Engineer: The surface our nanobody (VHH) covers is a patch of helices and neighbouring loops on a DUF6950 domain-containing protein from Alphaproteobacteria.

The target sequence is: MSDIGELLQDHIDAVSSKDAQWGVDDCSPWADEWQAMFTGERVIPEPDWHSWEEAEAKISAAGSLCALWEEALIGELLWETGAPEFGDVGIINTRIAGQVSGIFLDHGRFVWRVRRGVSMLMPREIVKVWTFQK

The starting binder is: DVQLVESGGGLVQAGGSLGLSCAASGTIFDVMVVGWYRQAPGKQREMVATSNLELNIRYADSAKGRFTISRDNAKNTVYLQMNSLKPEDTAVYYCNYNILDKDGRLEKYWGQGTQVTVSS

Predicted structure:
């Protein structure tokens, strides 16, 4: 019934007027839930952080946000790609917030969960792209 | 609200076949991914096969060429045909549904499991 574009719009709309909750729908669990709608598996199945400090501790223990995803991603769940397609998930590097997890859109756009709703931009630096659409 | 009932498990000799089924009932919104997982004693549960809305069927390497997932959307039923069974396939098999709720949250549902035992 719904195509991937409608599903992504619904995923964005579901959080557009809400404050993010750490470990529930901050940028990583939010992007992770999106890909799980197609794979049936979370990369990070039990996010156990409840604050910025706890999230930063997890990231530091892994070395980076990208490393956190890579440590958790085992097997054939997602495939690394060099060219993002609509709906792919990944990590970009931002000047102000550092690495963030999110979802790629058409025309080189990227969307990620922020404290209230989502933010969209044209990323200047893409760190990693994973696809479930192989 | 959502209940899954597996059937079709049992005892079979190596080289044999079994067909598993899993019927879903209750208040079901958008079904995103259905699948079969298995867990042998002392091991972690592992994916065997999944099927999503439109197109992608995935198999674990151990299942490729031997197992076939299929679904009947009209009956809310997912199937796993297992051929050329090996003793290593012995496990409890679980069906899994991933369903969006009315708020757009993805929820996982699991069956109670059905035992498959492959004798050598």
């Amino acid at each position: 019934m719904s195509d991937i574009g409608e599903l992504l719009q619904d995923h964005i709309d579901a959080v557009s007027s809400k404050d993010a909750q750490w470990g529930v729908d901050d940028c990583s669990p939010w992007a992770d839930e999106w890909q799980a709608m197609f794979t049936g598996e979370r990369v990070i199945p039990e996010p156990d952080w409840h604050s910025w400090e706890e999230a930063e501790a997890k990231i530091s223990a892994a070395g980076s946000l990208c490393a956190l995803w890579e440590e958790a991603l085992i097997g054939e769940l997602l495939w690394e790609t060099g060219a993002p397609e609509f709906g792919d998930v990944g990590i970009i590097n931002t000047r102000i917030a550092g690495q963030v997890s999110g979802i790629f859109l058409d025309h080189g756009r990227f969307v990620w969960r922020v404290r209230r709703g989502v933010s969209m931009l044209m990323p200047r630096e893409i760190v990693k792209v994973w696809t479930f659409q192989k | 609200d959502v209940q899954l009932v597996e059937s079709g498990g049992g005892l079979v000799q190596a080289g044999g076949s079994l067909g598993l089924s899993c019927a879903a009932s209750g208040t079901i919104f958008d079904v995103m991914v259905v699948g079969w997982y298995r867990q042998a004693p002392g091991k972690q549960r592992e994916m065997v096969a999944t099927s999503n809305l439109e197109l992608n069927i995935r198999y674990a390497d151990s299942a490729k060429g031997r197992f076939t997932i299929s679904r009947d959307n009209a009956k809310n039923t997912v199937y796993l045909q297992m051929n050329s069974l090996k003793p290593e396939d012995t496990a409890v098999y679980y069906c899994n549904y991933n369903i969006l709720d009315k708020d757009g949250r993805l929820e996982k549902y699991w069956g109670q499991g059905t035992q498959v035992t492959v004798s050598s």

Numbering runs sequentially along each chain, without an antibody scheme. How do the two meet?

Analyst: Every structure and binding outcome here is a computed prediction, not a measurement. The binder's CDR loops gather around target residues M37, F38, T39 and G40, where a helix ends, and reach outward to target L7, E33 and W79. Each candidate is compared with its parent, the best design so far.

Engineer: Take L53I in CDR2 with G104N in CDR3. L53 has no steady target contact, and G104 only grazes target M37. Where does this candidate stand?

Analyst: Ahead of the parent in predicted binding, so both edits carry forward. N104 rests against target D10, while I53 still has no steady partner. The new contact is a tempting explanation, but this pair alone cannot show which edit matters.

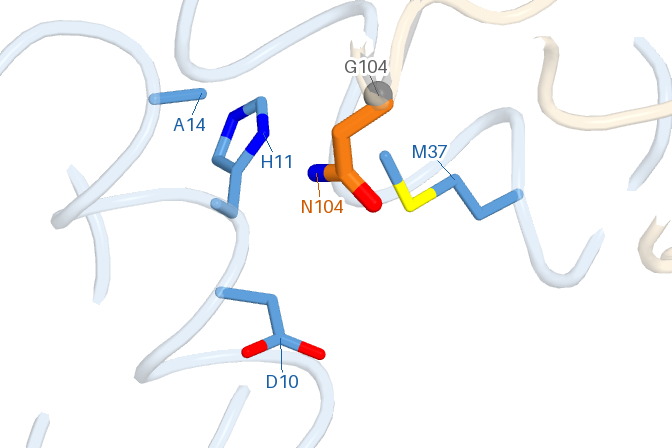
G104N near target D10, H11, A14 and M37, with the old side chain gray, the new one orange and target residues blue. Only one of the repeated predictions is pictured each time, with dashes for its possible hydrogen bonds; only those that persist from model to model count as bonds in the text.

Engineer: Consider N52R with N104A. N52, in CDR2, lies against target F38 and hydrogen-bonds to its backbone; N104 touches target D10. Does the candidate hold on as well?

Analyst: No, it is predicted to hold less well. A104 keeps the contact with target D10. R52 touches target F38 and T39 but bonds to the backbone of target K134 instead, and binder R58 loses its bond to target L77. The long arginine may disturb these backbone bonds, though its effect is not isolated.

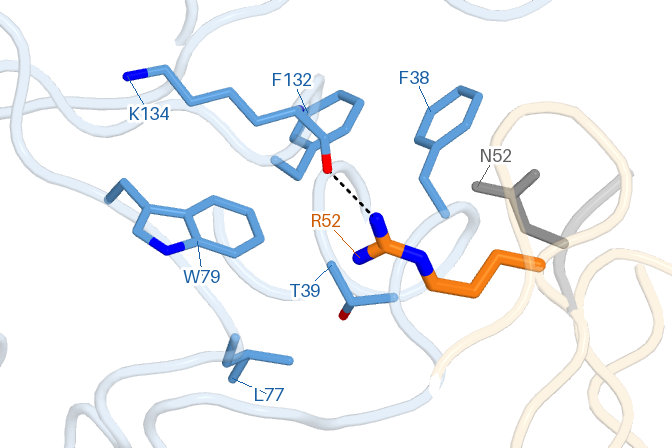
N52R with target F38, T39, L77 and K134.

Engineer: R58, in CDR2, hydrogen-bonds to the backbone of target E76 and L77 and leans on target W79. Does binding rise after R58K?

Analyst: No, predicted binding falls. K58 keeps only the bond to target E76. Positive charge alone seems insufficient: arginine's flat guanidinium group can donate hydrogen bonds in several directions and lie against an aromatic ring, which lysine's tip does less well.

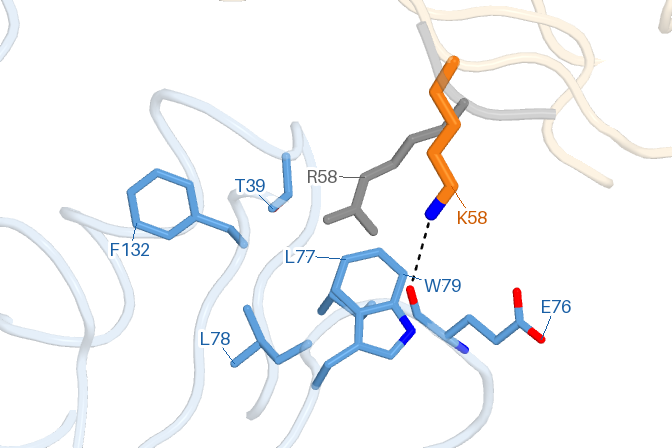
R58K with target E76, L77 and W79.

Engineer: In CDR1, F29 has no steady contact, while V33 sits against target F38, T39 and G40. Does F29S with V33T retain less affinity than the parent?

Analyst: Yes, its computed affinity is lower. T33 keeps only target G40, although binder R58 gains contact with target T39 and binder N104 bonds to the backbone of target D10. Exchanging a methyl for a hydroxyl plausibly weakens the packing, but F29S may contribute.

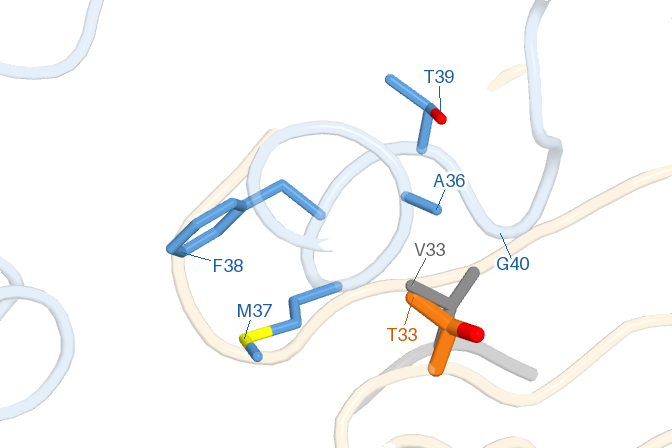
V33T with target F38, T39 and G40.

Engineer: E54, in CDR2, brushes target M1, I4 and F38. L106, in CDR3, nestles against target E33, A36 and M37, and its backbone hydrogen-bonds to that glutamate. Should I prioritize E54R with L106R?

Analyst: No, deprioritize it; predicted binding falls sharply. The candidate has no reliable placement, so its contacts cannot be read. A long, charged side chain may suit leucine's site poorly, but either edit could be responsible.

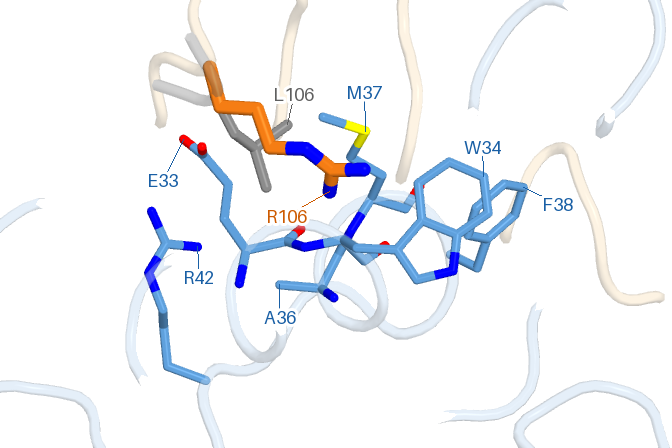
L106R overlaid on the parent's pose, with target E33, A36 and M37.

Engineer: Claim: L106I alone, changing that same leucine against target E33, A36 and M37, makes a better binder. Agree or disagree?

Analyst: Disagree; it is predicted to bind far worse, with no trustworthy bound arrangement. Isoleucine matches leucine in size and is similarly hydrophobic, but branches closer to the backbone. That suggests shape matters here, perhaps also for positioning the backbone hydrogen bond.

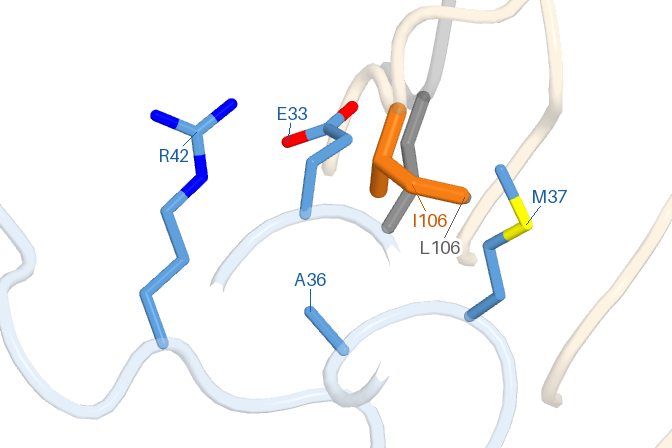
L106I with target E33, A36, M37 and R42.

Engineer: M32, in CDR1, contacts target L7 and M37, and N52 bonds to the backbone of target F38. Where does M32E with N52V stand?

Analyst: Far behind the parent in the predictions, and its placement is uncertain. Glutamate brings charge to a hydrophobic patch, while valine's side chain cannot make asparagine's hydrogen bond. Either could account for the loss.

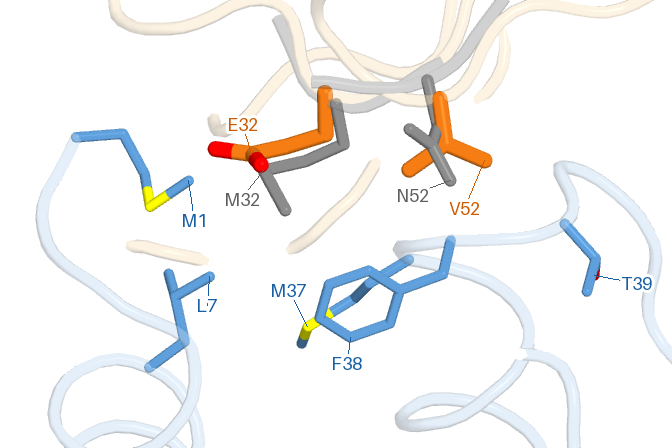
M32E and N52V overlaid on the parent's pose, with target L7, M37 and F38.

Engineer: L106F puts an aromatic ring where leucine meets target E33, A36 and M37. Does this candidate hold on as well as before?

Analyst: No, its modelled hold is much weaker, and no dependable pose emerges. The ring may be too bulky or rigid. Together with the isoleucine result, this suggests that the site needs leucine's particular shape.

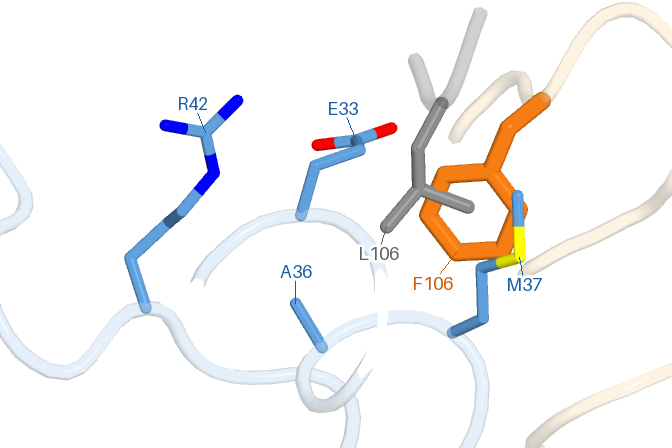
L106F with target E33, A36, M37 and R42.

Engineer: M32 lies against target L7 and M37, while K108, in CDR3, bonds to the backbone of target G40. Does binding rise after M32S with K108R?

Analyst: No, it is predicted to fall. R108 preserves its bond, while S32 trades methionine's packing for a bond to the backbone of target M37. Binder I53 picks up target L7 and F38, and binder R58 picks up target T39. These gains apparently fail to replace methionine's hydrophobic cover, though K108R may share the blame.

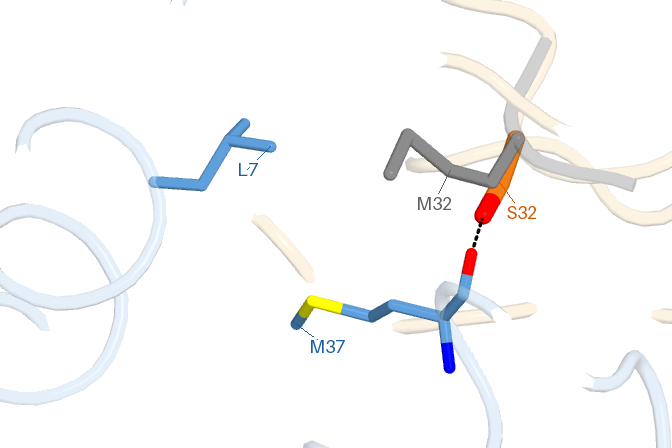
M32S with target L7 and M37.

Engineer: R58 engages target E76, L77 and W79, while D103, in CDR3, just reaches target A14. Should I prioritize R58M with D103G?

Analyst: No, expected binding drops steeply, and the binder cannot be placed with confidence. Methionine lacks arginine's side-chain hydrogen-bond donors, a likely cost given the lysine result. Glycine might also loosen CDR3.

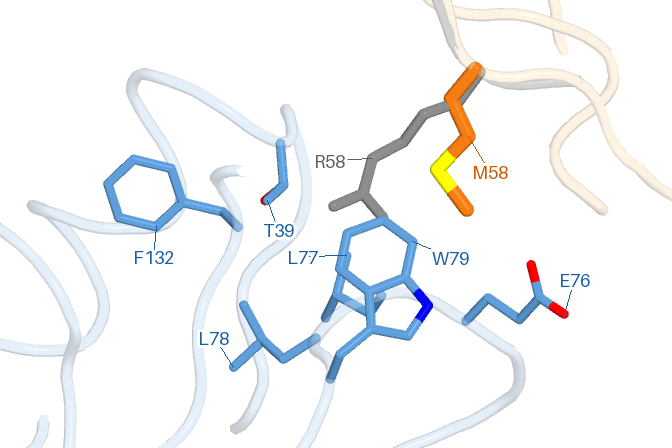
R58M overlaid on the parent's pose, with target E76, L77 and W79.

Engineer: Claim: N104G, restoring glycine where asparagine touches target D10, improves on the parent. Agree or disagree?

Analyst: Disagree; predicted binding is about equal, and the parent keeps N104. G104 merely skims target M37, so the contact with target D10 seems dispensable. This candidate differs from the start only by L53I, which points to that edit as the source of the earlier gain. The contacts do not explain why.

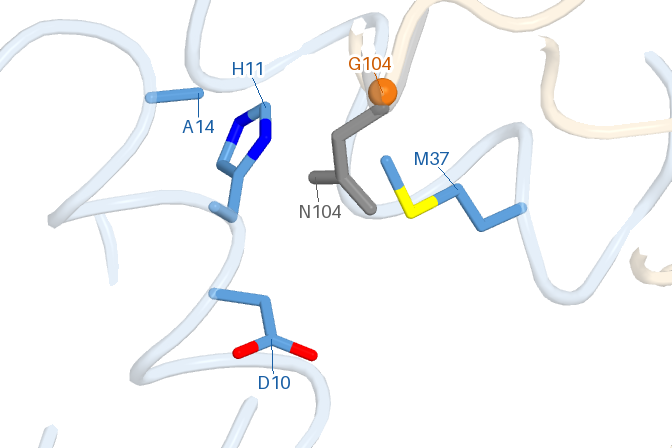
N104G with target D10, H11, A14 and M37.

Engineer: R58F replaces the arginine on target E76, L77 and W79, and L100F replaces a CDR3 leucine on target M37. Where does the pair stand?

Analyst: Far behind the parent in computed binding, with no well-defined pose. Phenylalanine could in principle stack on target W79, but cannot supply arginine's hydrogen bonds. Extra bulk at binder position 100 may also hurt.

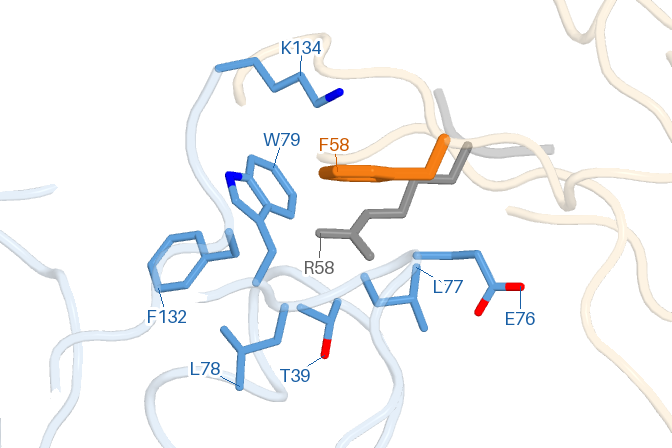
R58F with target E76, L77, W79 and F132.

Engineer: V33 fits against target F38, T39 and G40. Does the V33M candidate hold on as well as the parent?

Analyst: No, it is predicted to hold far less well, and where it sits is unclear. Valine lies close to the end of the target helix, probably leaving too little room for a longer side chain.

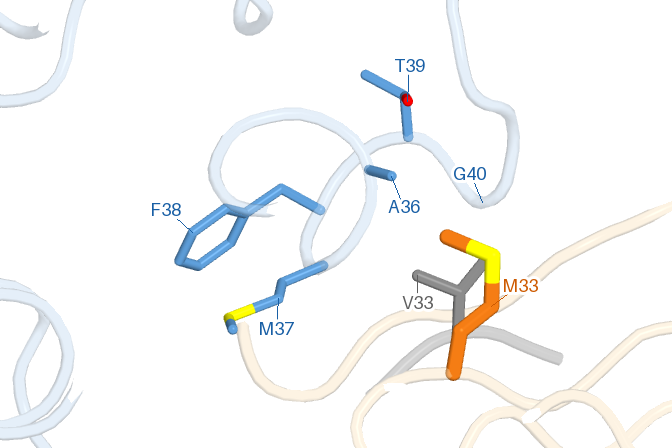
V33M with target F38, T39 and G40.

Engineer: V33A shortens that same valine on target F38, T39 and G40. It comes with N96D, at a CDR3 position without steady contact. Does binding rise?

Analyst: No, modelled binding falls a long way. The pose shifts, A33 only grazes target A36, M37, F38 and G40, and D96 hardly reaches target G40. Binder R58 loses its bond to target L77. Alanine may be too small to seat the binder, although the added charge could matter too.

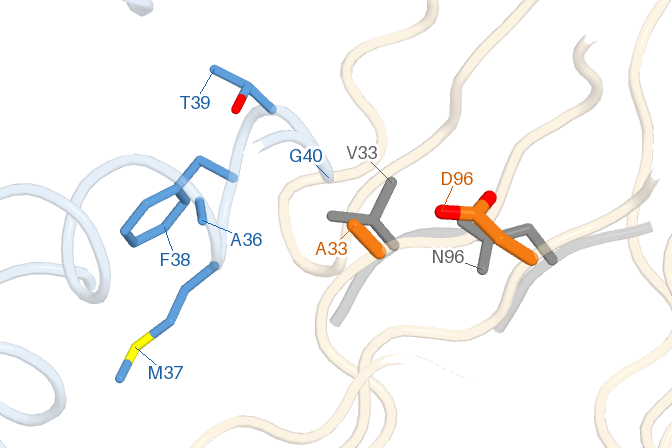
V33A and N96D with target A36, M37, F38 and G40.

Engineer: E54 makes only glancing contact with target M1, I4 and F38. Does E54V retain less affinity than the parent?

Analyst: No, it has more predicted affinity and becomes the parent. V54 settles against target F38. A nonpolar side chain probably suits this hydrophobic patch better than a carboxylate, which is costly to pull away from water.

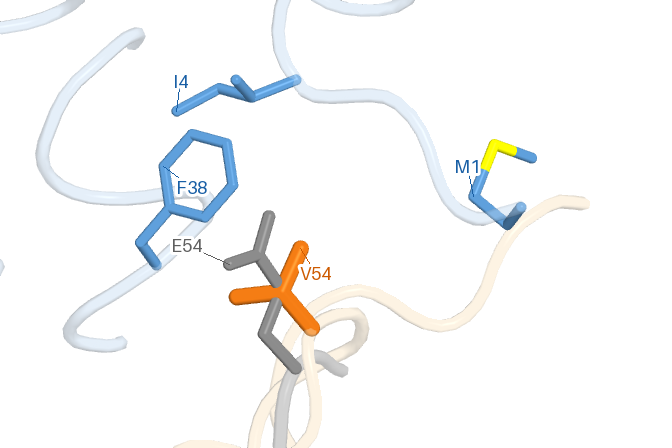
E54V with target M1, I4 and F38.

Engineer: D30, in CDR1, has no steady partner, and V54 touches target F38. Should I prioritize D30Q with V54L?

Analyst: Yes, predicted binding rises, and both edits carry forward. L54 spans target I4 and F38, while Q30 brushes target S2. Binder M32 and I53 also gain contact with target F38, and binder N104 regains target D10. Leucine's longer reach plausibly fills out the hydrophobic cluster, but removing the charge at position 30 may help too.

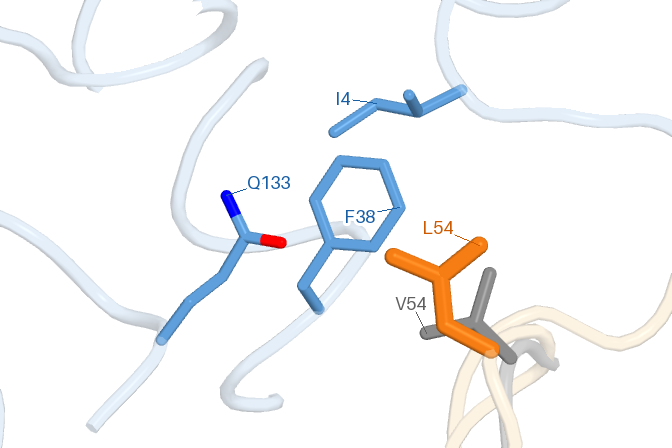
V54L with target I4, F38 and Q133.

Engineer: L100 rests on target M37. Claim: the L100W candidate binds better than the parent. Agree or disagree?

Analyst: Disagree; it is expected to bind far worse. W100 reaches target L7 and D10 as well as M37, but binder N104 loses target D10, and binder L106 loses both its packing and its backbone bond with target E33. Binder D61 also comes near the like-charged target E76. The large ring seems to win its contacts by displacing the rest of CDR3.

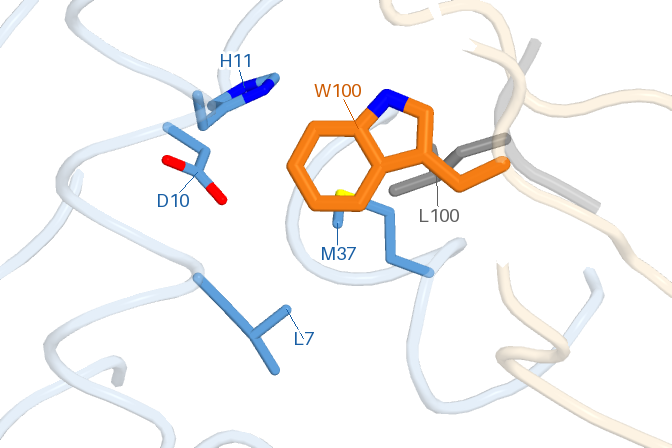
L100W with target L7, D10, H11 and M37.

Engineer: Which design comes out best overall?

Analyst: The one carrying D30Q, L53I, E54L and G104N relative to the start. It is predicted to bind far better than the starting binder, with a confidently modelled interface.

Its sequence is: DVQLVESGGGLVQAGGSLGLSCAASGTIFQVMVVGWYRQAPGKQREMVATSNILLNIRYADSAKGRFTISRDNAKNTVYLQMNSLKPEDTAVYYCNYNILDKDNRLEKYWGQGTQVTVSS

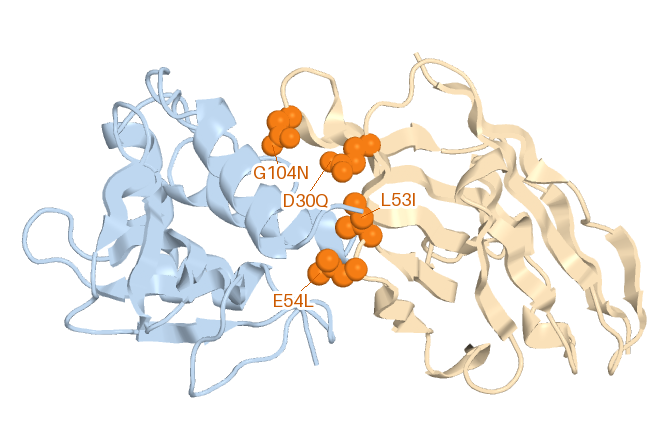
The whole final complex, with the target pale blue, the binder pale orange and side chains that differ from the start as orange spheres.

Engineer: What does this target want from a binder?

Analyst: The predictions favor closely fitted hydrophobic cover over target I4, L7, M37 and F38, supplied by binder M32, V33, I53, L54, L100 and L106. Position 54 benefits from a nonpolar side chain. Positions 33 and 106 appear to need the shapes of valine and leucine, since even other hydrophobic residues fare much worse.

Around that core, they favor hydrogen bonds to the target's backbone: binder N52 to target F38, binder K108 to target G40, and binder R58 to target E76, L77 and F132, where lysine is no substitute. Binder Y37 bonds to target E41 and binder R105 forms a salt bridge with target E33, though no edit tests either. Binder position 104 accepts glycine or asparagine.

They argue against tryptophan at binder position 100 and, less firmly because those edits come in pairs, against small polar or charged residues at 32 or replacing N52. New contacts look useful only when the existing packing and hydrogen bonds stay in place.